# Mutations in a minibinder against a RelE/ParE family toxin

The target is a type II toxin-antitoxin system RelE/ParE family toxin from Photobacterium damselae.

Target sequence: MKIKIISLNEHIDPLAVFFQSIPTEFLSLIRGKFTRYQEYGDIIPCKSLKTLNPKIWKYKGLIYKLRIDCGQQSARILFARSDHNLIILHGFLKTSRKTPVRDAHLAIENLSNLDCAIDWI

Starting binder sequence: MSELGRRIDAAVQAYRRDPSTLTNEQVQAIKDRAGDAYQRIRANEATQEDREVYALGRELAEWMLNGPEAFQ

The two are predicted to dock like this:
């Protein structure tokens, strides 16, 4: 199992949004979570892992939403499973209890494009 | 490659060999510059240097998320 970050083209790039939104100290915490999944060989259910509800957000598929806490800040990592890989679709800092509409729609758009984006890494 | 690109590439390759070679402050500086480059790419105003720096920042992010063993 590898962790990949989806990249569609230079005009739509979830990595750039992820980088701009997530402070550097979160990256090691995110890696720690994904390392556990890699060692187990699958996603591990826990209370910090939820899904973006497809009925509410009206999309086809499955987007996971992982909470990462660092001090007083909390981040959300949106990712999907594709074959043997976990694909990061988006990341953002949580400033309210509800998922921002922009962040959810970006992840959903990236999921719809996933078929063509995986192999270049 | 531009001079800035070469400096960032050297930092990324040093991190790949030994993650302790970059402080959080240095990583943040690379992230900030790559973010600026991305914004110019989105606006169709990017220089070749911007494209180089963006690609290197992306490489660094992937190394940081997967660790060195994921890409051996």
């Amino acid at each position: 199992m590898k962790i990949k970050i989806i990249s569609l083209n230079e005009h739509i790039d979830p990595l750039a949004v992820f980088f701009q939104s997530i402070p550097t100290e979160f990256l090691s915490l995110i890696r720690g979570k994904f390392t556990r999944y890699q060692e187990y060989g699958d996603i591990i259910p826990c209370k910090s892992l939820k899904t973006l509800n497809p009925k509410i957000w009206k999309y086809k598929g499955l987007i996971y939403k992982l909470r990462i806490d660092c001090g007083q800040q909390s981040a959300r990592i949106l990712f999907a499973r594709s074959d043997h890989n976990l694909i990061i679709l988006h990341g953002f800092l949580k400033t309210s209890r509800k998922t921002p509409v922009r962040d959810a729609h970006l992840a959903i758009e990236n999921l719809s494009n996933l078929d063509c984006a995986i192999d270049w890494i | 490659m531009s001079e800035l690109g070469r400096r960032i590439d050297a930092a990324v390759q040093a991190y790949r060999r030994d993650p302790s070679t970059l402080t959080n402050e240095q990583v943040q500086a690379i992230k900030d510059r790559a973010g600026d480059a991305y914004q110019r790419i989105r606006a169709n105003e990017a220089t070749q240097e911007d494209r180089e720096v963006y690609a290197l920042g992306r490489e660094l992010a992937e190394w940081m998320l997967n660790g060195p063993e994921a890409f051996q």

All structures here are predictions, and every binding outcome is computed from them rather than measured.

## 1. L65→Q

Binder L65, in helix 3, rests against target I5, F18 and I30. Predicted binding is weaker with glutamine, so the starting sequence remains the working design. The variant has no reliable pose, but a polar amide probably suits this hydrophobic patch poorly.

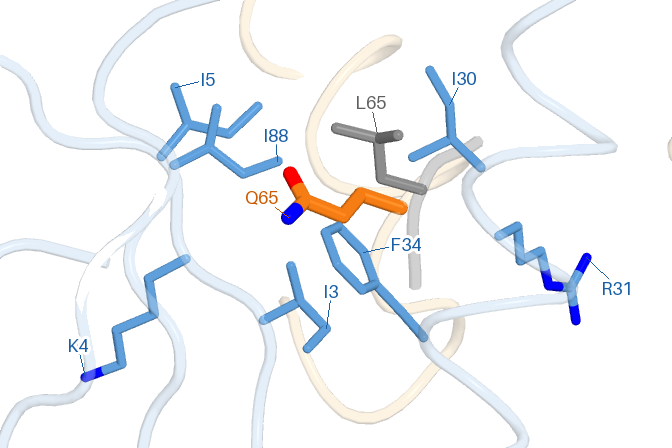
L65→Q laid onto the earlier pose near target I5 and I30, with the old side chain gray, the new one orange and target residues blue. The close-ups each come from a single predicted structure, whose polar contacts are dashed; some don't hold up in repeat predictions, and the text doesn't count them.

## 2. E62→L

Binder E62, in helix 3, only grazes target I5 and W120. The leucine variant comes out ahead in the prediction and becomes the working design. L62 packs against target I5 and L15, although binder R58 and N66 lose hydrogen bonds to the target backbone. Replacing a charge beside nonpolar residues with a hydrocarbon side chain likely outweighs those losses.

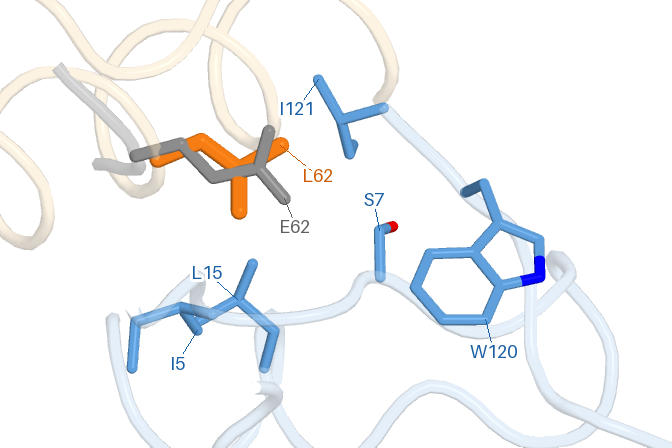
E62→L with target I5, L15 and W120.

## 3. L65→Y

In the working design, L65 contacts target I5 and F18. Predicted affinity falls with tyrosine, and leucine stays. The binder cannot be placed with confidence. Taken with the glutamine result, this suggests a site that prefers a moderately sized side chain without a polar tip.

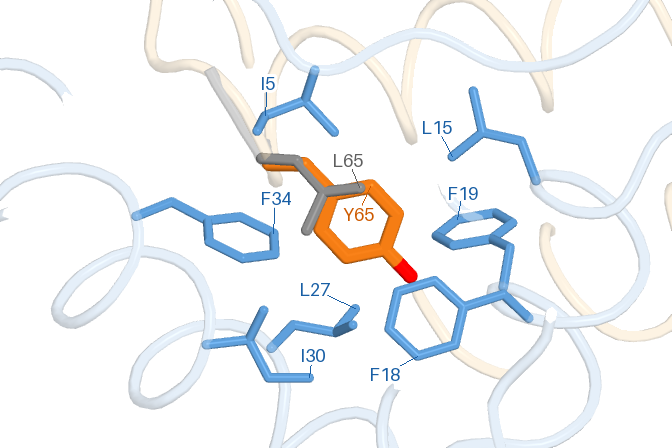
L65→Y among target I5, F18 and I30.

## 4. D32→Y

Binder D32, in helix 2, has no consistent contact with the target. The variant comes out behind in the prediction and is dropped. Y32 finds no partner either. Elsewhere, binder Y54 leaves target A16 while binder R42 and N66 gain hydrogen bonds, so the contacts do not explain the result.

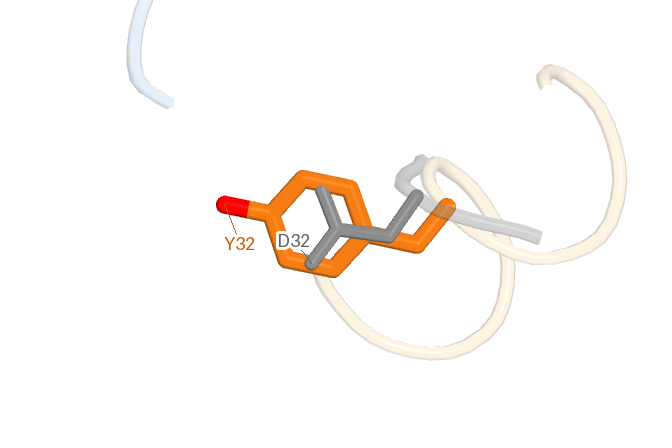
D32→Y, with no target residue near enough to draw.

## 5. G57→Y

Binder G57, in helix 3, lightly brushes target F19. With tyrosine, predicted binding is weaker, and glycine is retained. No dependable pose emerges; a large ring may crowd the place where the helix approaches the target.

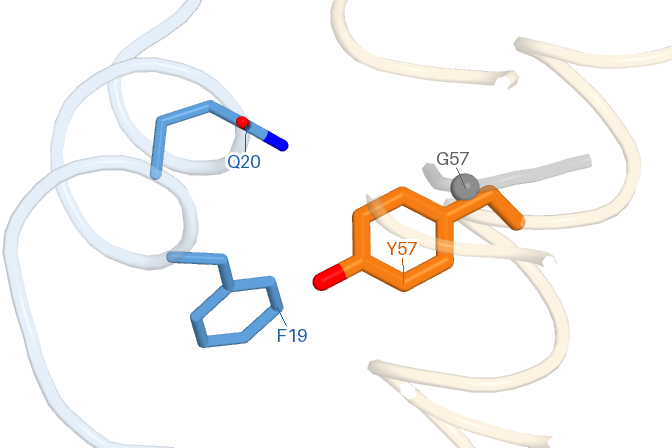
G57→Y beside target F19 and Q20.

## 6. Y38→A and E69→D

Binder Y38, in helix 2, hydrogen-bonds to the backbone of target D13 and lies against D13, A16 and V17. Binder E69, in a loop, has no stable contact. Predicted affinity falls, and neither mutation is kept. A38 only skims target I12 and Q20, while D69 remains unengaged. Losing the tyrosine's ring and hydrogen bond is the likelier cause, though neither mutation is tested alone.

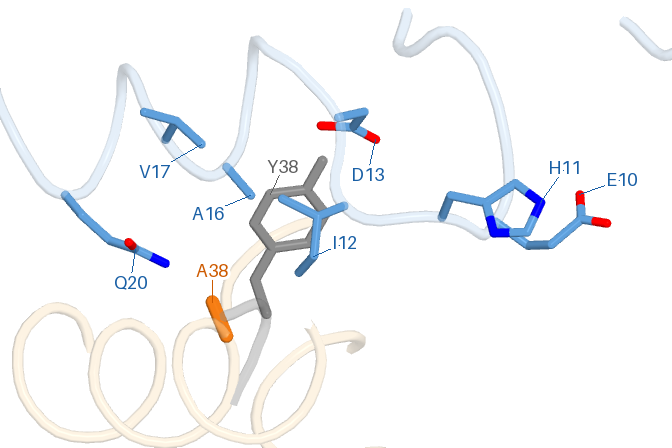
Y38→A with target D13, A16 and V17.

## 7. Q28→W

Binder Q28, in helix 2, forms a hydrogen bond with target T24. The tryptophan variant comes out far behind in the prediction and is discarded. Its placement is uncertain, but the bulky indole may disrupt a close polar contact that flexible glutamine can make.

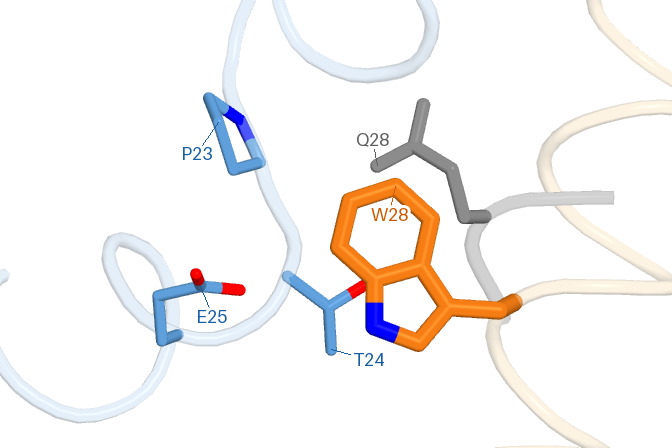
Q28→W near target P23, T24 and E25.

## 8. G35→N

Binder G35, in helix 2, makes marginal contact with target Q20. Predicted binding is weaker with asparagine, so glycine stays. N35 packs against Q20, while binder Y38 loses target V17. The added side chain may disturb the fit of the tyrosine one helical turn away.

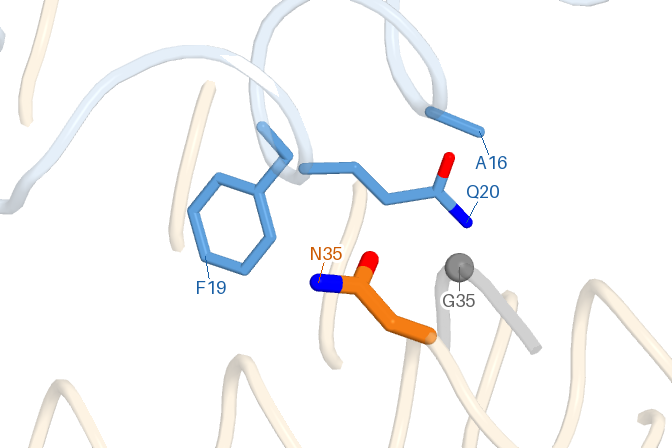
G35→N with target A16, F19 and Q20.

## 9. R42→F and L60→N

Binder R42, in helix 2, lies against target H11 and hydrogen-bonds to its backbone. Binder L60, in helix 3, contacts target F19. Predicted affinity falls sharply, and the working design is unchanged. There is no trustworthy pose. Phenylalanine cannot supply arginine's side-chain hydrogen bond, and asparagine is a poor hydrophobic partner, so either mutation could be responsible.

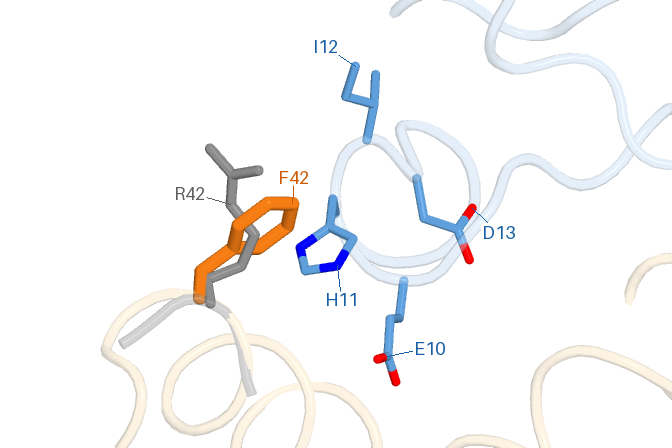
R42→F laid onto the earlier pose near target E10, H11 and D13.

## 10. E69→R

Binder loop residue E69 has no steady partner in the working design. The charge reversal comes out behind in the prediction and is not adopted. R69 also lacks a partner, but the interface shifts: binder L65 and N66 reach target W120, while binder N24 and Q28 lose target T24. That loosening along helix 2 may account for the decline.

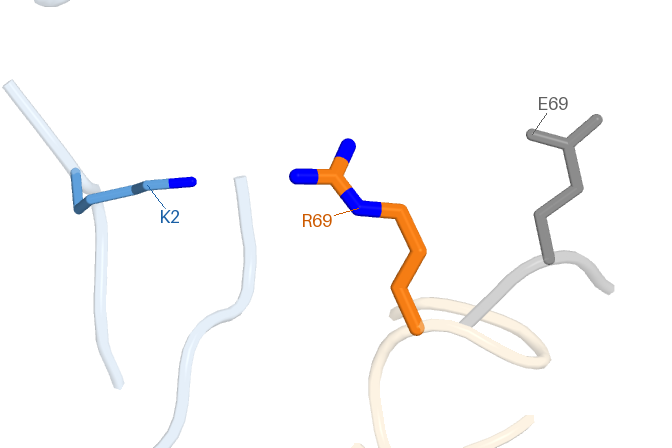
E69→R near target K2, with the old binder laid onto the new pose.

## 11. F71→S

Binder F71, in the terminal loop, makes no lasting target contact. Predicted binding is about the same with serine, and the working design keeps F71. S71 just reaches target R31, and binder Y38 loses target V17. The ring at position 71 appears to contribute little.

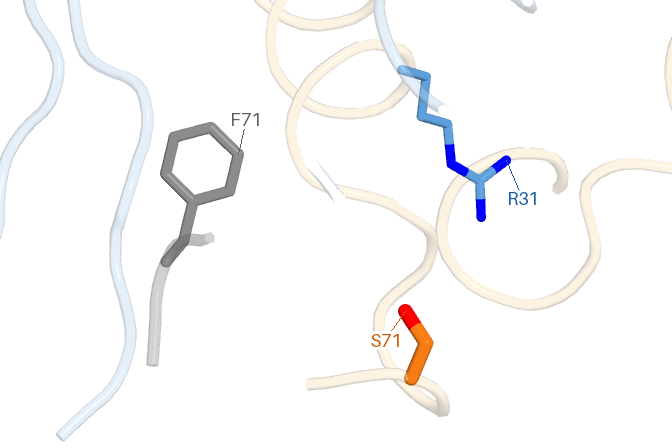
F71→S near target R31, with the old binder laid onto the new pose.

## 12. L65→P

Binder L65 still sits against target I5 and F18. Predicted binding is far weaker with proline, which is rejected. The complex has no well-defined pose. Proline removes much of leucine's hydrophobic reach and, lacking a backbone amide hydrogen, probably also distorts helix 3.

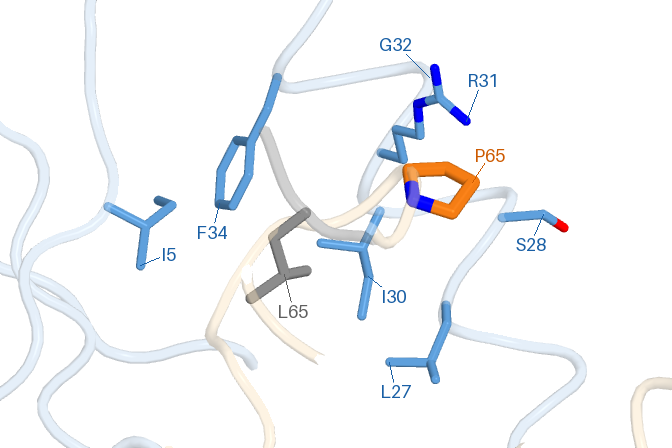
L65→P laid onto the earlier pose near target I5, L27 and I30.

## 13. K31→F and W63→D

Binder K31, in helix 2, hydrogen-bonds to the backbone of target F19 and I22 and leans on F19. Binder W63, in helix 3, has no regular target contact. Predicted affinity rises sharply, and both mutations enter the working design.

F31 packs against target F19, T24 and L27, while D63 makes no steady contact. Binder A34 and Y54 also gain contact with target F19, and binder Y38 shifts its packing from target D13 and V17 to Q20. Enclosing F19 in nonpolar side chains plausibly repays the lost hydrogen bonds, but the shares of the two mutations cannot be separated.

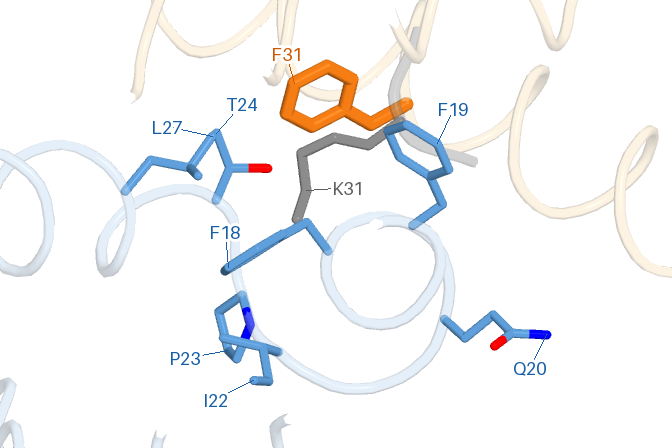
K31→F with target F19, T24 and L27.

## 14. R58→H

Binder R58, in helix 3, forms a salt bridge with target D13 and packs against D13 and L15. The histidine variant comes out behind in the prediction, so arginine remains. H58 hydrogen-bonds to target S7 and D13 and still touches L15, but the salt bridge is gone. A shorter, mostly neutral side chain likely complements the aspartate less well.

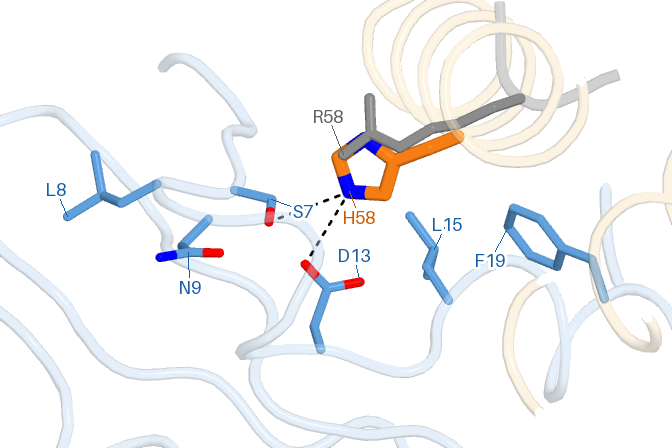
R58→H with target S7, D13 and L15.

## 15. R42→T

In the current working design, R42 only grazes target H11. Predicted affinity is essentially unchanged with threonine, which is not carried forward. T42 packs against H11 and other contacts hold, suggesting that arginine is dispensable here.

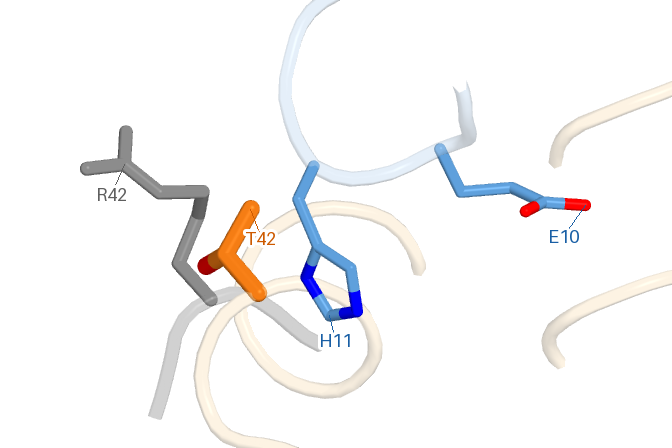
R42→T beside target E10 and H11.

## 16. N66→F

Binder N66, in helix 3, now touches target I5 and hydrogen-bonds to its backbone. With phenylalanine, predicted binding is much weaker, and asparagine stays. F66 packs against target I3 instead. Although new contacts appear elsewhere, they apparently do not compensate for placing a ring where the target backbone had a polar partner.

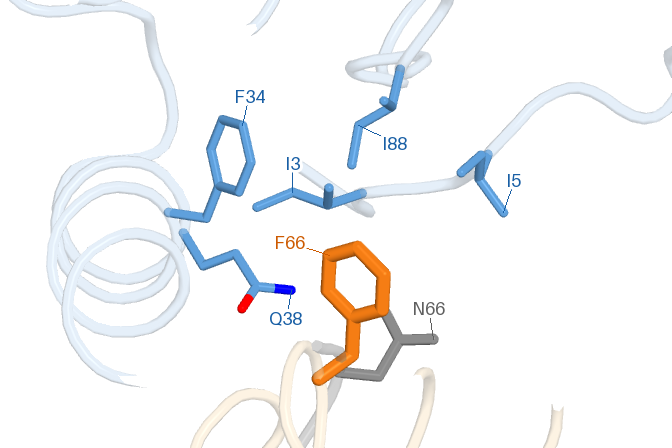
N66→F with target I3, I5 and F34.

## 17. A61→L

Binder A61, in helix 3, contacts target F19. Predicted affinity rises with leucine, which joins the working design. L61 reaches target L15, F18 and L27 as well as F19, and binder R42 regains its hydrogen bond to the backbone of target H11. Leucine probably fills hydrophobic space that alanine leaves empty.

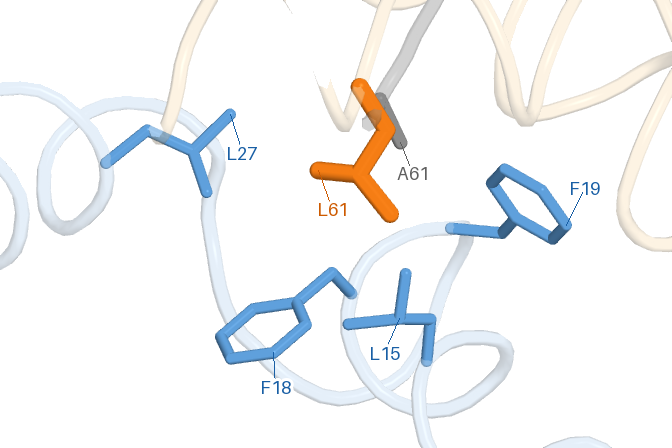
A61→L among target L15, F18, F19 and L27.

## 18. R42→K and Y54→G

Binder R42 touches target H11 and hydrogen-bonds to its backbone. Binder Y54, in helix 3, hydrogen-bonds to target D13 and packs against D13 and F19. The variant comes out far behind in the prediction and is set aside. Neither new residue holds a target contact, and binder Y38 loses its bond to the D13 backbone. Since position 42 tolerates threonine in an earlier variant, losing Y54 is the likelier cause, though it is not isolated.

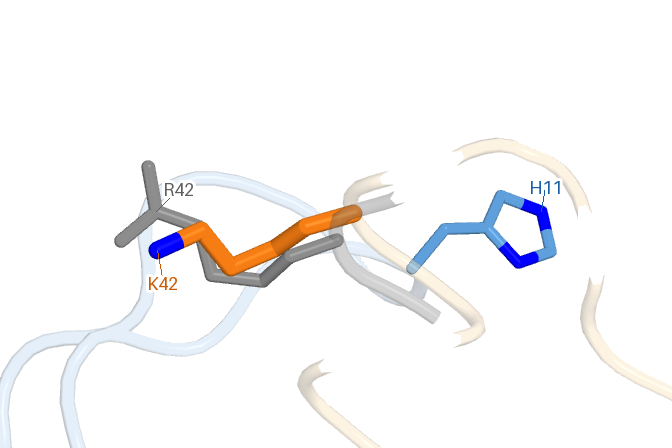
R42→K beside target H11.

## The final design and what the predictions favor

The best design carries K31→F, A61→L, E62→L and W63→D. Its modelled interface is confident, and its predicted binding is far stronger than that of the starting design.

Final sequence: MSELGRRIDAAVQAYRRDPSTLTNEQVQAIFDRAGDAYQRIRANEATQEDREVYALGRELLLDMLNGPEAFQ

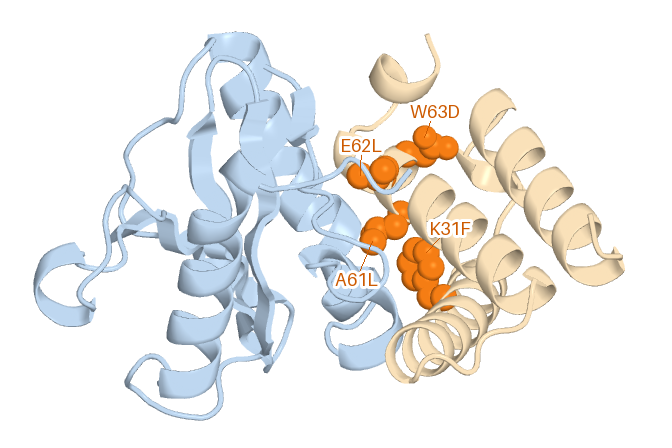
The final complex, with the target pale blue, the binder pale orange and side chains that differ from the start as orange spheres.

The predictions favor hydrophobic cover over target I5, L15, F18, F19, L27 and I30. Leucines at binder positions 61, 62 and 65 provide it, together with F31, whose benefit is seen only alongside D63.

Around that patch, they favor specific polar partners. Binder Y38 and Y54 offer target D13 both rings and hydrogen bonds, and binder R58 pairs with its charge. The binder's amide side chains suit the edges, with Q28 beside target T24 and N66 bonded to the backbone of target I3. Binder position 42 accepts threonine, and position 71 accepts serine.

The predictions disfavor large aromatics at binder positions 28, 57 and 66, added bulk at G35, polar residues or proline at 65, and removal of the partners of target D13. Positions without steady contacts also call for care, since D32→Y and E69→R both lower predicted affinity.